Target, an SMI1/KNR4 family protein: MFDTQRFREVVEPVARAAGVVPWDQVEAELGHELPSDYKWLVENYGPGTIDGFLEVLQPVTKFAPIRLQSRVARSREILKTCVDHGEVIPADPSELVAVAVTDNGDTIYWVTRPRHSPDSWTIALNAARNDLWEFFDGGVVSFLTATLAREVTFALFPRNFPGRTPVTFTAHA

Starting design, a 63-residue minibinder: MDYFRKYEDNVKKNPSFRKEFREEVKYYYEKHLERLKNNPDDEDLIEERDYFKEVYKILLKLK

Modelled complex:
Amino acid sequence: MFDTQRFREVVEPVARAAGVVPWDQVEAELGHELPSDYKWLVENYGPGTIDGFLEVLQPVTKFAPIRLQSRVARSREILKTCVDHGEVIPADPSELVAVAVTDNGDTIYWVTRPRHSPDSWTIALNAARNDLWEFFDGGVVSFLTATLAREVTFALFPRNFPGRTPVTFTAHA
Amino acid sequence: MDYFRKYEDNVKKNPSFRKEFREEVKYYYEKHLERLKNNPDDEDLIEERDYFKEVYKILLKLK
């Protein structure tokens, strides 16, 4: 249950739609299903940068730094390392799956609870440079829409994000 | 915890992780260079660019 019209009001339209994504293969690689709002976002916007700052991870892209499968695997290793060094993570690390990143190195996760109901997953944000965790009670499209509309604010984001709405979406080639 | 320190153990022990992380840091550095073209006096962008530049230099010294 996500509002595509509201998202389109806060992000400028992309010049071209993303191609068909083999979701069955992607989900098999990850070992779980993905939320329908994320699938919509990937299919309609594709690889690119929101407001020159935030990138939603992409299952099909030439640009390795935002490839979903790689960043999910890498973030799991980082979370294990943080736990091994005694950091307290205010969520079960096995339930955190990366969905977006920022140009400052922050990671945005799904909280995959319950695992079998992807459309019920919520959002956790972790700052790159400290132990700050913040949470949003909604899916990725709702999170982006509320953030870009300035209906919610997060301390880990810089003061100049988001810019004036609708913000620019810069597609990757 | 500092950004580099979160990754340091994996960078040192895993060459594949190190290569991917170096590409990520290069990307962030280049993104900040691009943002500074339009905002050359933004102190926060300058600080972030310099940080990622230093991390990238460290990563280039590792094989």

The site on the target combines a helix carrying Arg71, Arg74, Ile78, Thr81 and His85, strand residues including Glu55, and loops spanning Phe63 to Pro65, Asp103 to Asn104, and Ala127 to Asn130. The binder meets it with three helices. All structures and binding effects here are computed, and confirming them would take experiments. Each design is made from, and compared with, the best one so far, called the working design.

Glu48→Leu, in binder helix 3, is predicted to worsen binding. The glutamate lies against target Asn104 and forms a salt bridge with target Arg129, whereas leucine only grazes them. Binder His32, Tyr51 and Phe52 also lose contacts with these residues, suggesting a disturbance that spreads beyond the mutated position.

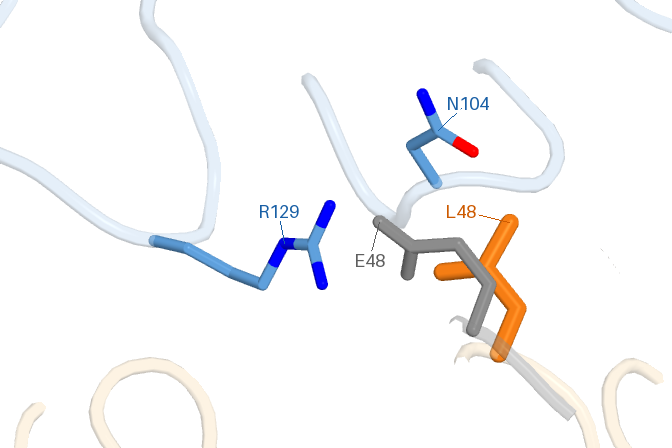
Glu48→Leu, with the old side chain in gray, the new one in orange, and target Asn104 and Arg129 in blue. Dashes in these pictures mark polar contacts in a single prediction; a bond that most other predictions lack is treated as absent in the text.

Much weaker binding is computed for His32→Leu, in helix 2. The histidine rests against target Asp103 and hydrogen-bonds to target Asn104, and with leucine the binder cannot be placed reliably. This polar loop probably needs a hydrogen-bonding partner, which a hydrocarbon side chain cannot supply.

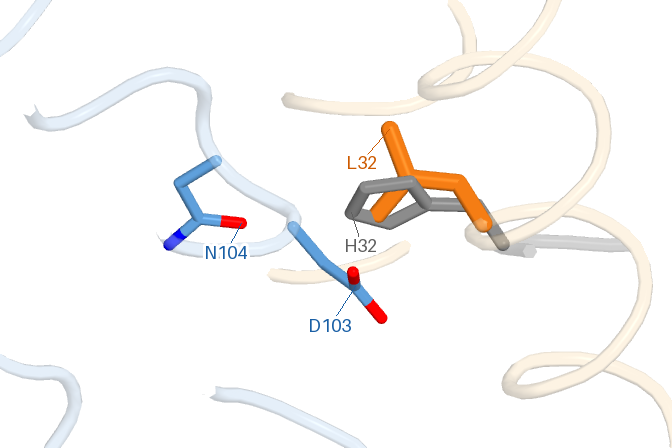
His32→Leu beside target Asp103 and Asn104.

In the modelled complex, Tyr7→Phe + Glu24→Asp + Tyr51→Phe binds far less favorably than the working design. Originally, binder Tyr7 contacts target Ile78, binder Glu24 pairs with target Arg71 and Arg74, and binder Tyr51 contacts target Arg129. The variant has no dependable bound structure. Aspartate may be too short to bridge the arginines, but its effect cannot be separated from that of the lost hydroxyls.

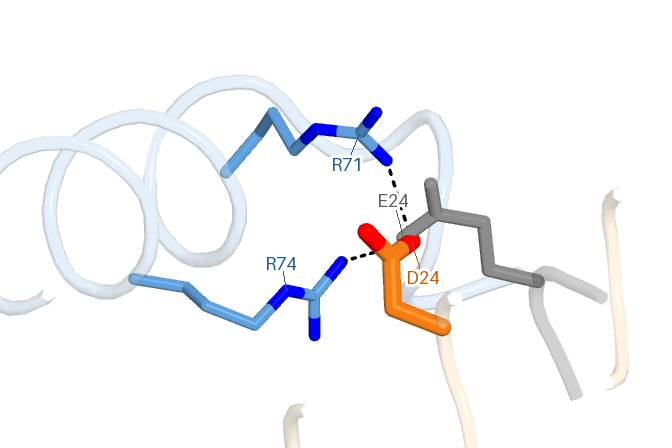
Glu24→Asp with target Arg71 and Arg74.

With Asp2→Trp, in the binder's N-terminal loop, predicted binding stays about the same. Aspartate skims target Ala128 and Arg129, while tryptophan lies against target Arg129 and Asn130. Binder Tyr28 gains contact with target Thr102, but binder Lys6 loses its hydrogen bond to the target Asn130 backbone, so the changes may cancel. The mutation is not kept.

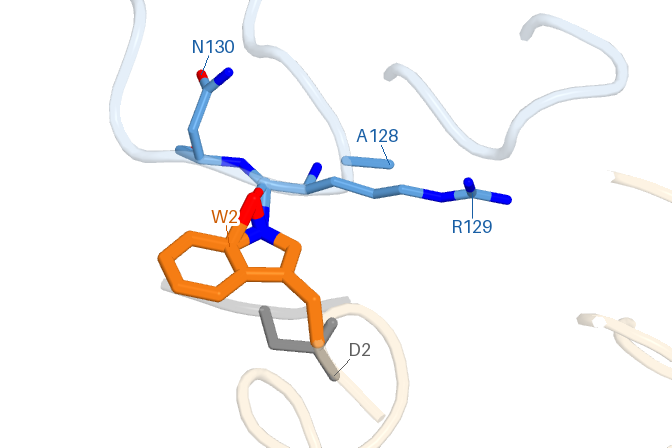
Asp2→Trp near target Ala128, Arg129 and Asn130.

Tighter binding is computed for Glu23→Leu, in helix 2. Glutamate hardly reaches target Ala64 and Pro65, whereas leucine settles against the proline, plausibly a better match for that nonpolar ring. Binder Tyr27 gives up its own contact with the proline, and binder Tyr3 gains one with target Arg129. This becomes the working design.

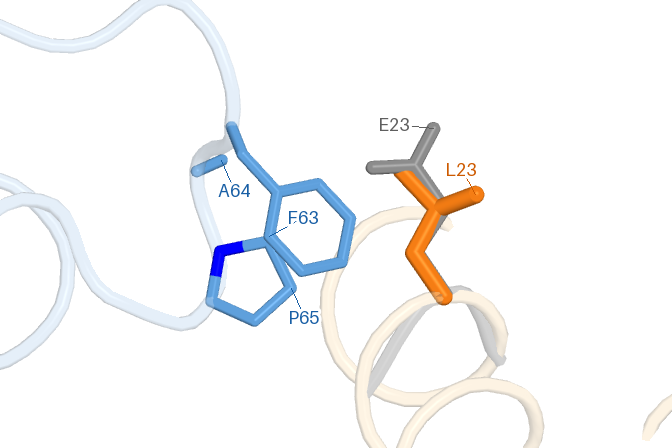
Glu23→Leu with target Phe63, Ala64 and Pro65.

Modelled with the target, Tyr3→Lys + Arg35→Tyr + Glu47→Met binds far less favorably. In the working design, Tyr3 covers target Gly105, Ala128 and Arg129, while binder Arg35 makes only glancing contacts and binder Glu47 has no steady partner. Losing the aromatic ring at position 3 could be responsible, but the variant's placement is uncertain and no mutation is tested alone.

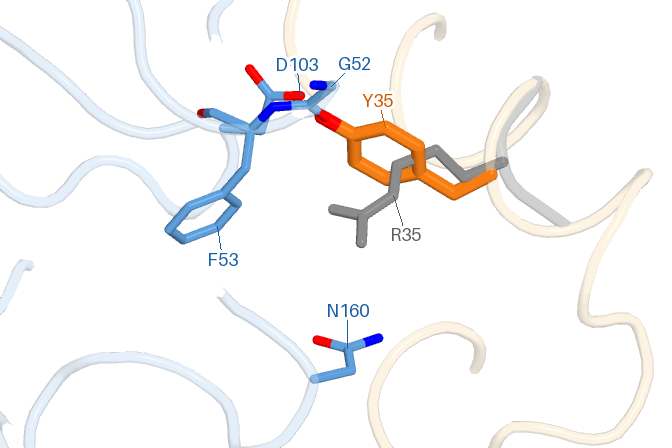
Arg35→Tyr, overlaid on the earlier design's pose, with target Gly52, Phe53, Asp103 and Asn160.

Phe17→Ser, in helix 2, is predicted to worsen binding sharply. The phenyl ring sits on target Arg74 and Ile78, while serine scarcely reaches the arginine. Contacts shift around the binder's N-terminal region, where Tyr7 picks up target Arg74 and Asn10 loses its packing against target Glu77. The likely cost is lost nonpolar cover over the target helix.

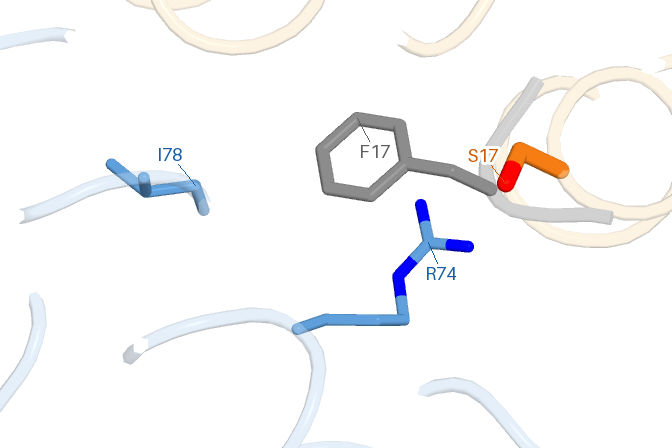
Phe17→Ser beside target Arg74 and Ile78.

Weaker binding is computed for Glu48→Arg. The salt bridge to target Arg129 disappears, and the new side chain merely brushes target Phe53, Asp103 and Asn104. Binder Lys6 also loses hydrogen bonds to the backbone of target Ala128 and Asn130. As with leucine, poor packing at position 48 may be the cause, perhaps compounded by repulsion between like charges.

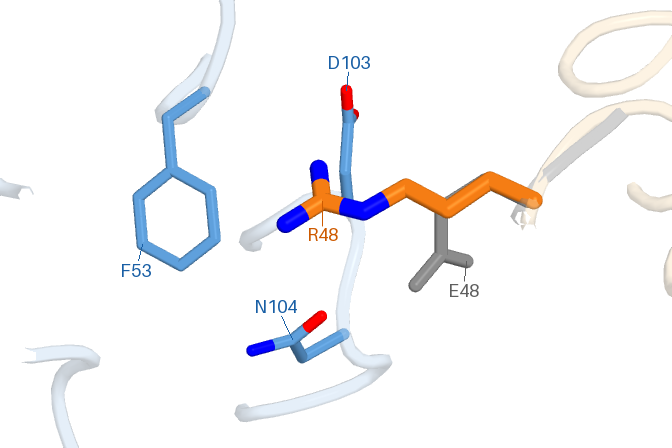
Glu48→Arg, with the old binder overlaid on the new pose, near target Phe53, Asp103 and Asn104.

In the modelled complex, Glu20→Val binds far less favorably than the working design. This helix 2 glutamate contacts target Ala64 and forms a salt bridge with target Arg74. With valine, no trustworthy bound arrangement emerges. Loss of the charge pair is the simplest explanation, and valine's low helix propensity may add to it.

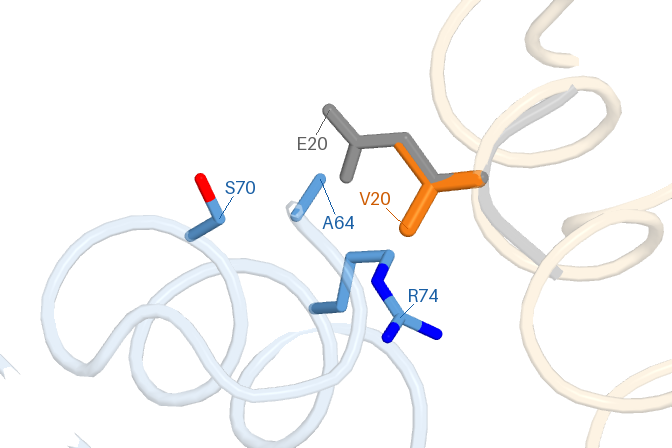
Glu20→Val, overlaid on the earlier design's pose, with target Ala64, Ser70 and Arg74.

Tyr28→Asn + Glu48→Met + Phe52→Tyr is predicted to improve binding. In helix 2, Asn28 keeps contact with target Asp103 but gives up the tyrosine's hydrogen bond to target Arg71 and its contact with target Gly105. In helix 3, Met48 forgoes the salt bridge yet lies along target Asn104 and Arg129, which leucine did not manage. Binder Tyr52 stays against target Asn104 and adds hydrogen bonds to the backbone of target Asp103, Asn104 and Gly105.

Elsewhere, Arg35 replaces Lys31 as the binder's salt-bridge partner for target Asp103, and binder Glu47 pairs with target Arg129. The new hydroxyl and the flexible methionine plausibly suit these loops, although no single mutation can be credited. All three join Leu23 in the working design.

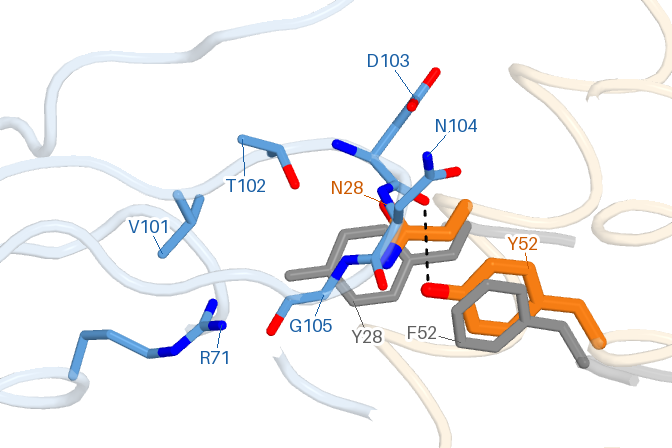
Tyr28→Asn and Phe52→Tyr with target Arg71 and Val101 through Gly105.

Much weaker binding is computed for Asn10→Trp + Glu20→Asn + Tyr27→Asn. Beforehand, binder Asn10 hydrogen-bonds to target Thr81, and binder Glu20 pairs with target Arg74. Binder Tyr27 leans on target Phe63 and hydrogen-bonds to target Glu55 and His172. The variant's position is unresolved. Neutralizing position 20 may be enough to explain this, given the valine result, but the other mutations could contribute.

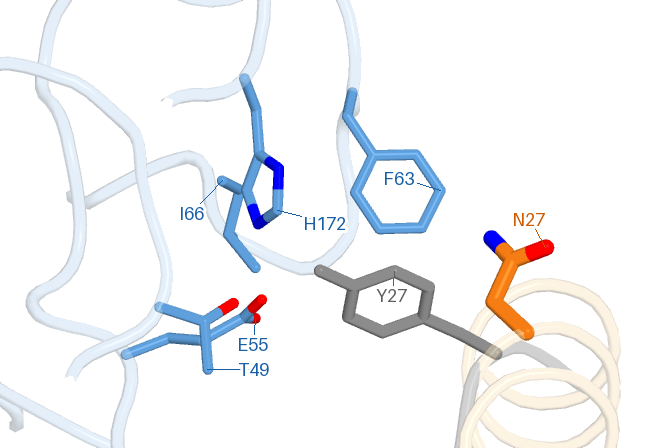
Tyr27→Asn with target residues including Glu55, Phe63 and His172.

Modelled with the target, Glu20→Lys binds far less favorably. A positive side chain replaces the acid that paired with target Arg74, and the complex is no longer well defined. Together with the valine and asparagine designs, this points to a need for negative charge at binder position 20.

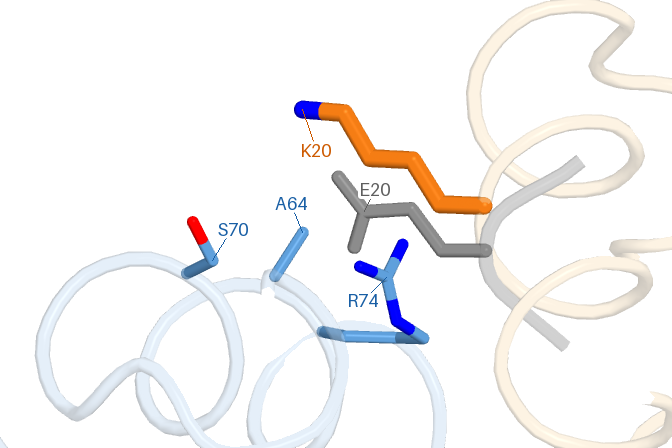
Glu20→Lys near target Ala64, Ser70 and Arg74.

Tyr3→Glu + Glu24→Tyr + His32→Phe is predicted to worsen binding greatly. The mutations remove, respectively, a ring resting on target Ala128 and Arg129, salt bridges to target Arg71 and Arg74, and a hydrogen bond to target Asn104. No reliable structure results. The causes cannot be separated, though each position was also changed in an earlier design with a large predicted loss.

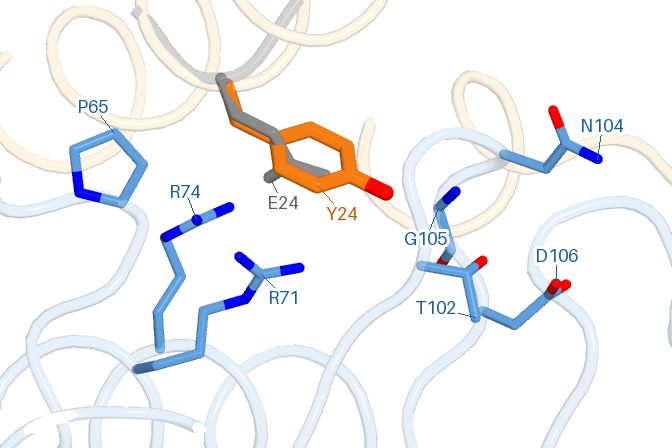
Glu24→Tyr, overlaid on the earlier design's pose, with target residues including Pro65, Arg71 and Arg74.

Much weaker binding is computed for Asp9→Leu + Lys31→Ile + Glu47→Ala. In helix 1, position 9 trades a hydrogen bond to target His85 for packing against target Thr81 and His85. Binder Ile31 and Ala47 make no lasting contact, so the salt bridges to target Glu55 and Arg129 are gone, and binder Leu23 slips off target Pro65. The added nonpolar contact apparently cannot offset these combined losses.

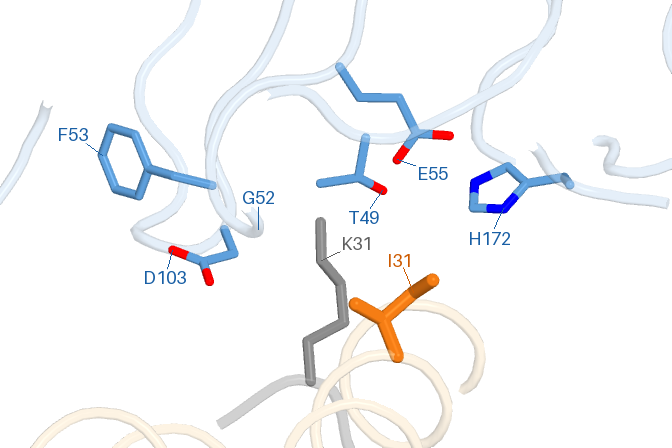
Lys31→Ile with target residues including Thr49, Glu55 and Asp103.

In the modelled complex, Lys6→Leu + Phe17→Asp + His32→Gln binds far less favorably than the working design. Lys6, in binder helix 1, hydrogen-bonds to target Asn126 and the backbone of target Ala127 and Asn130, which a leucine side chain cannot do. The variant, which has no clear placement, also lacks the ring over target Ile78 and the histidine beside target Asn104. Single mutations at positions 17 and 32 were already costly, so the lysine's share is unknown.

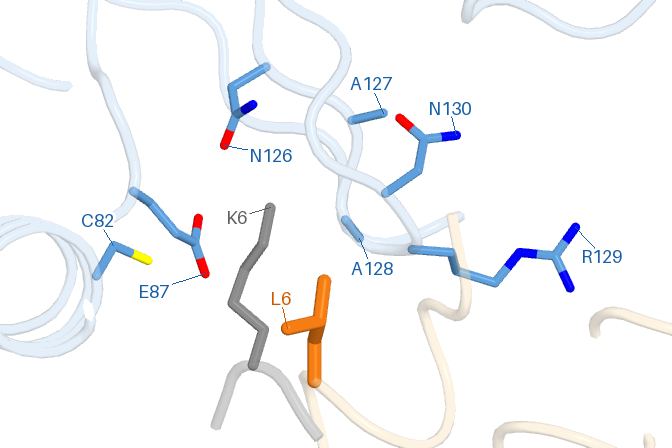
Lys6→Leu, overlaid on the earlier design's pose, with target residues including Cys82 and Asn126 through Asn130.

Arg35→Lys, in helix 2, is predicted to improve binding. Lysine keeps the salt bridge to target Asp103 and adds a hydrogen bond to the backbone of target Gly52, while binder Tyr51 regains contact with target Arg129. The compact amino group may fit between the acid and the backbone better than arginine's broad guanidinium. The mutation is kept.

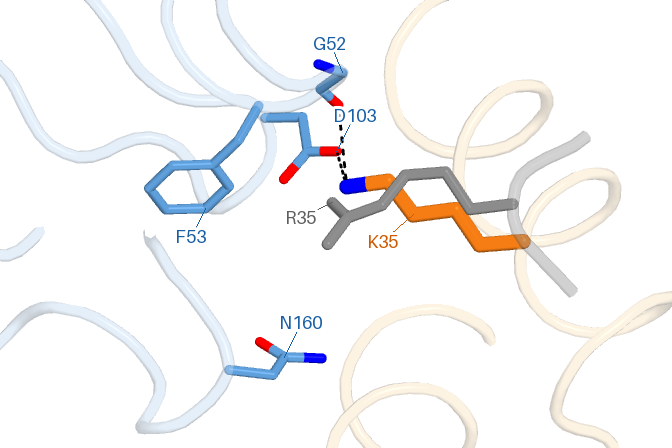
Arg35→Lys with target Gly52, Phe53, Asp103 and Asn160.

The best design overall carries Glu23→Leu + Tyr28→Asn + Arg35→Lys + Glu48→Met + Phe52→Tyr and is predicted to bind far better than the starting design.

Final sequence: MDYFRKYEDNVKKNPSFRKEFRLEVKYNYEKHLEKLKNNPDDEDLIEMRDYYKEVYKILLKLK

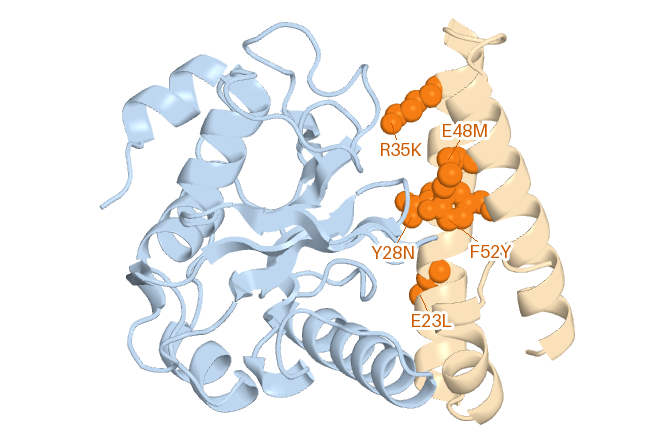
The final complex, with the target in pale blue, the binder in pale orange, and side chains that differ from the start as orange spheres.

Along the target helix, the predictions favor a large nonpolar side chain at binder position 17, covering target Arg74 and Ile78, and glutamates at 20 and 24 facing the target's arginines. Nearby, they favor leucine at 23 against target Pro65. Around target Asp103 and Asn104, they favor hydrogen-bond donors: histidine at 32, lysine at 35, and tyrosine at 52, the last supported only in combination with Asn28 and Met48. Binder Lys6, Asp9, Asn10, Tyr27, Lys31 and Glu47 supply further polar contacts that appear worth preserving, although none is tested alone.

The predictions disfavor a small polar residue at 17, a neutral or positive one at 20, leucine at 32, and leucine or arginine at 48. Extra bulk at position 2 brings no computed benefit. Replacing a polar contact with a nonpolar side chain is generally unfavorable, and in the exception, the Met48 design, the new side chain stays packed while a neighboring glutamate takes over the salt bridge.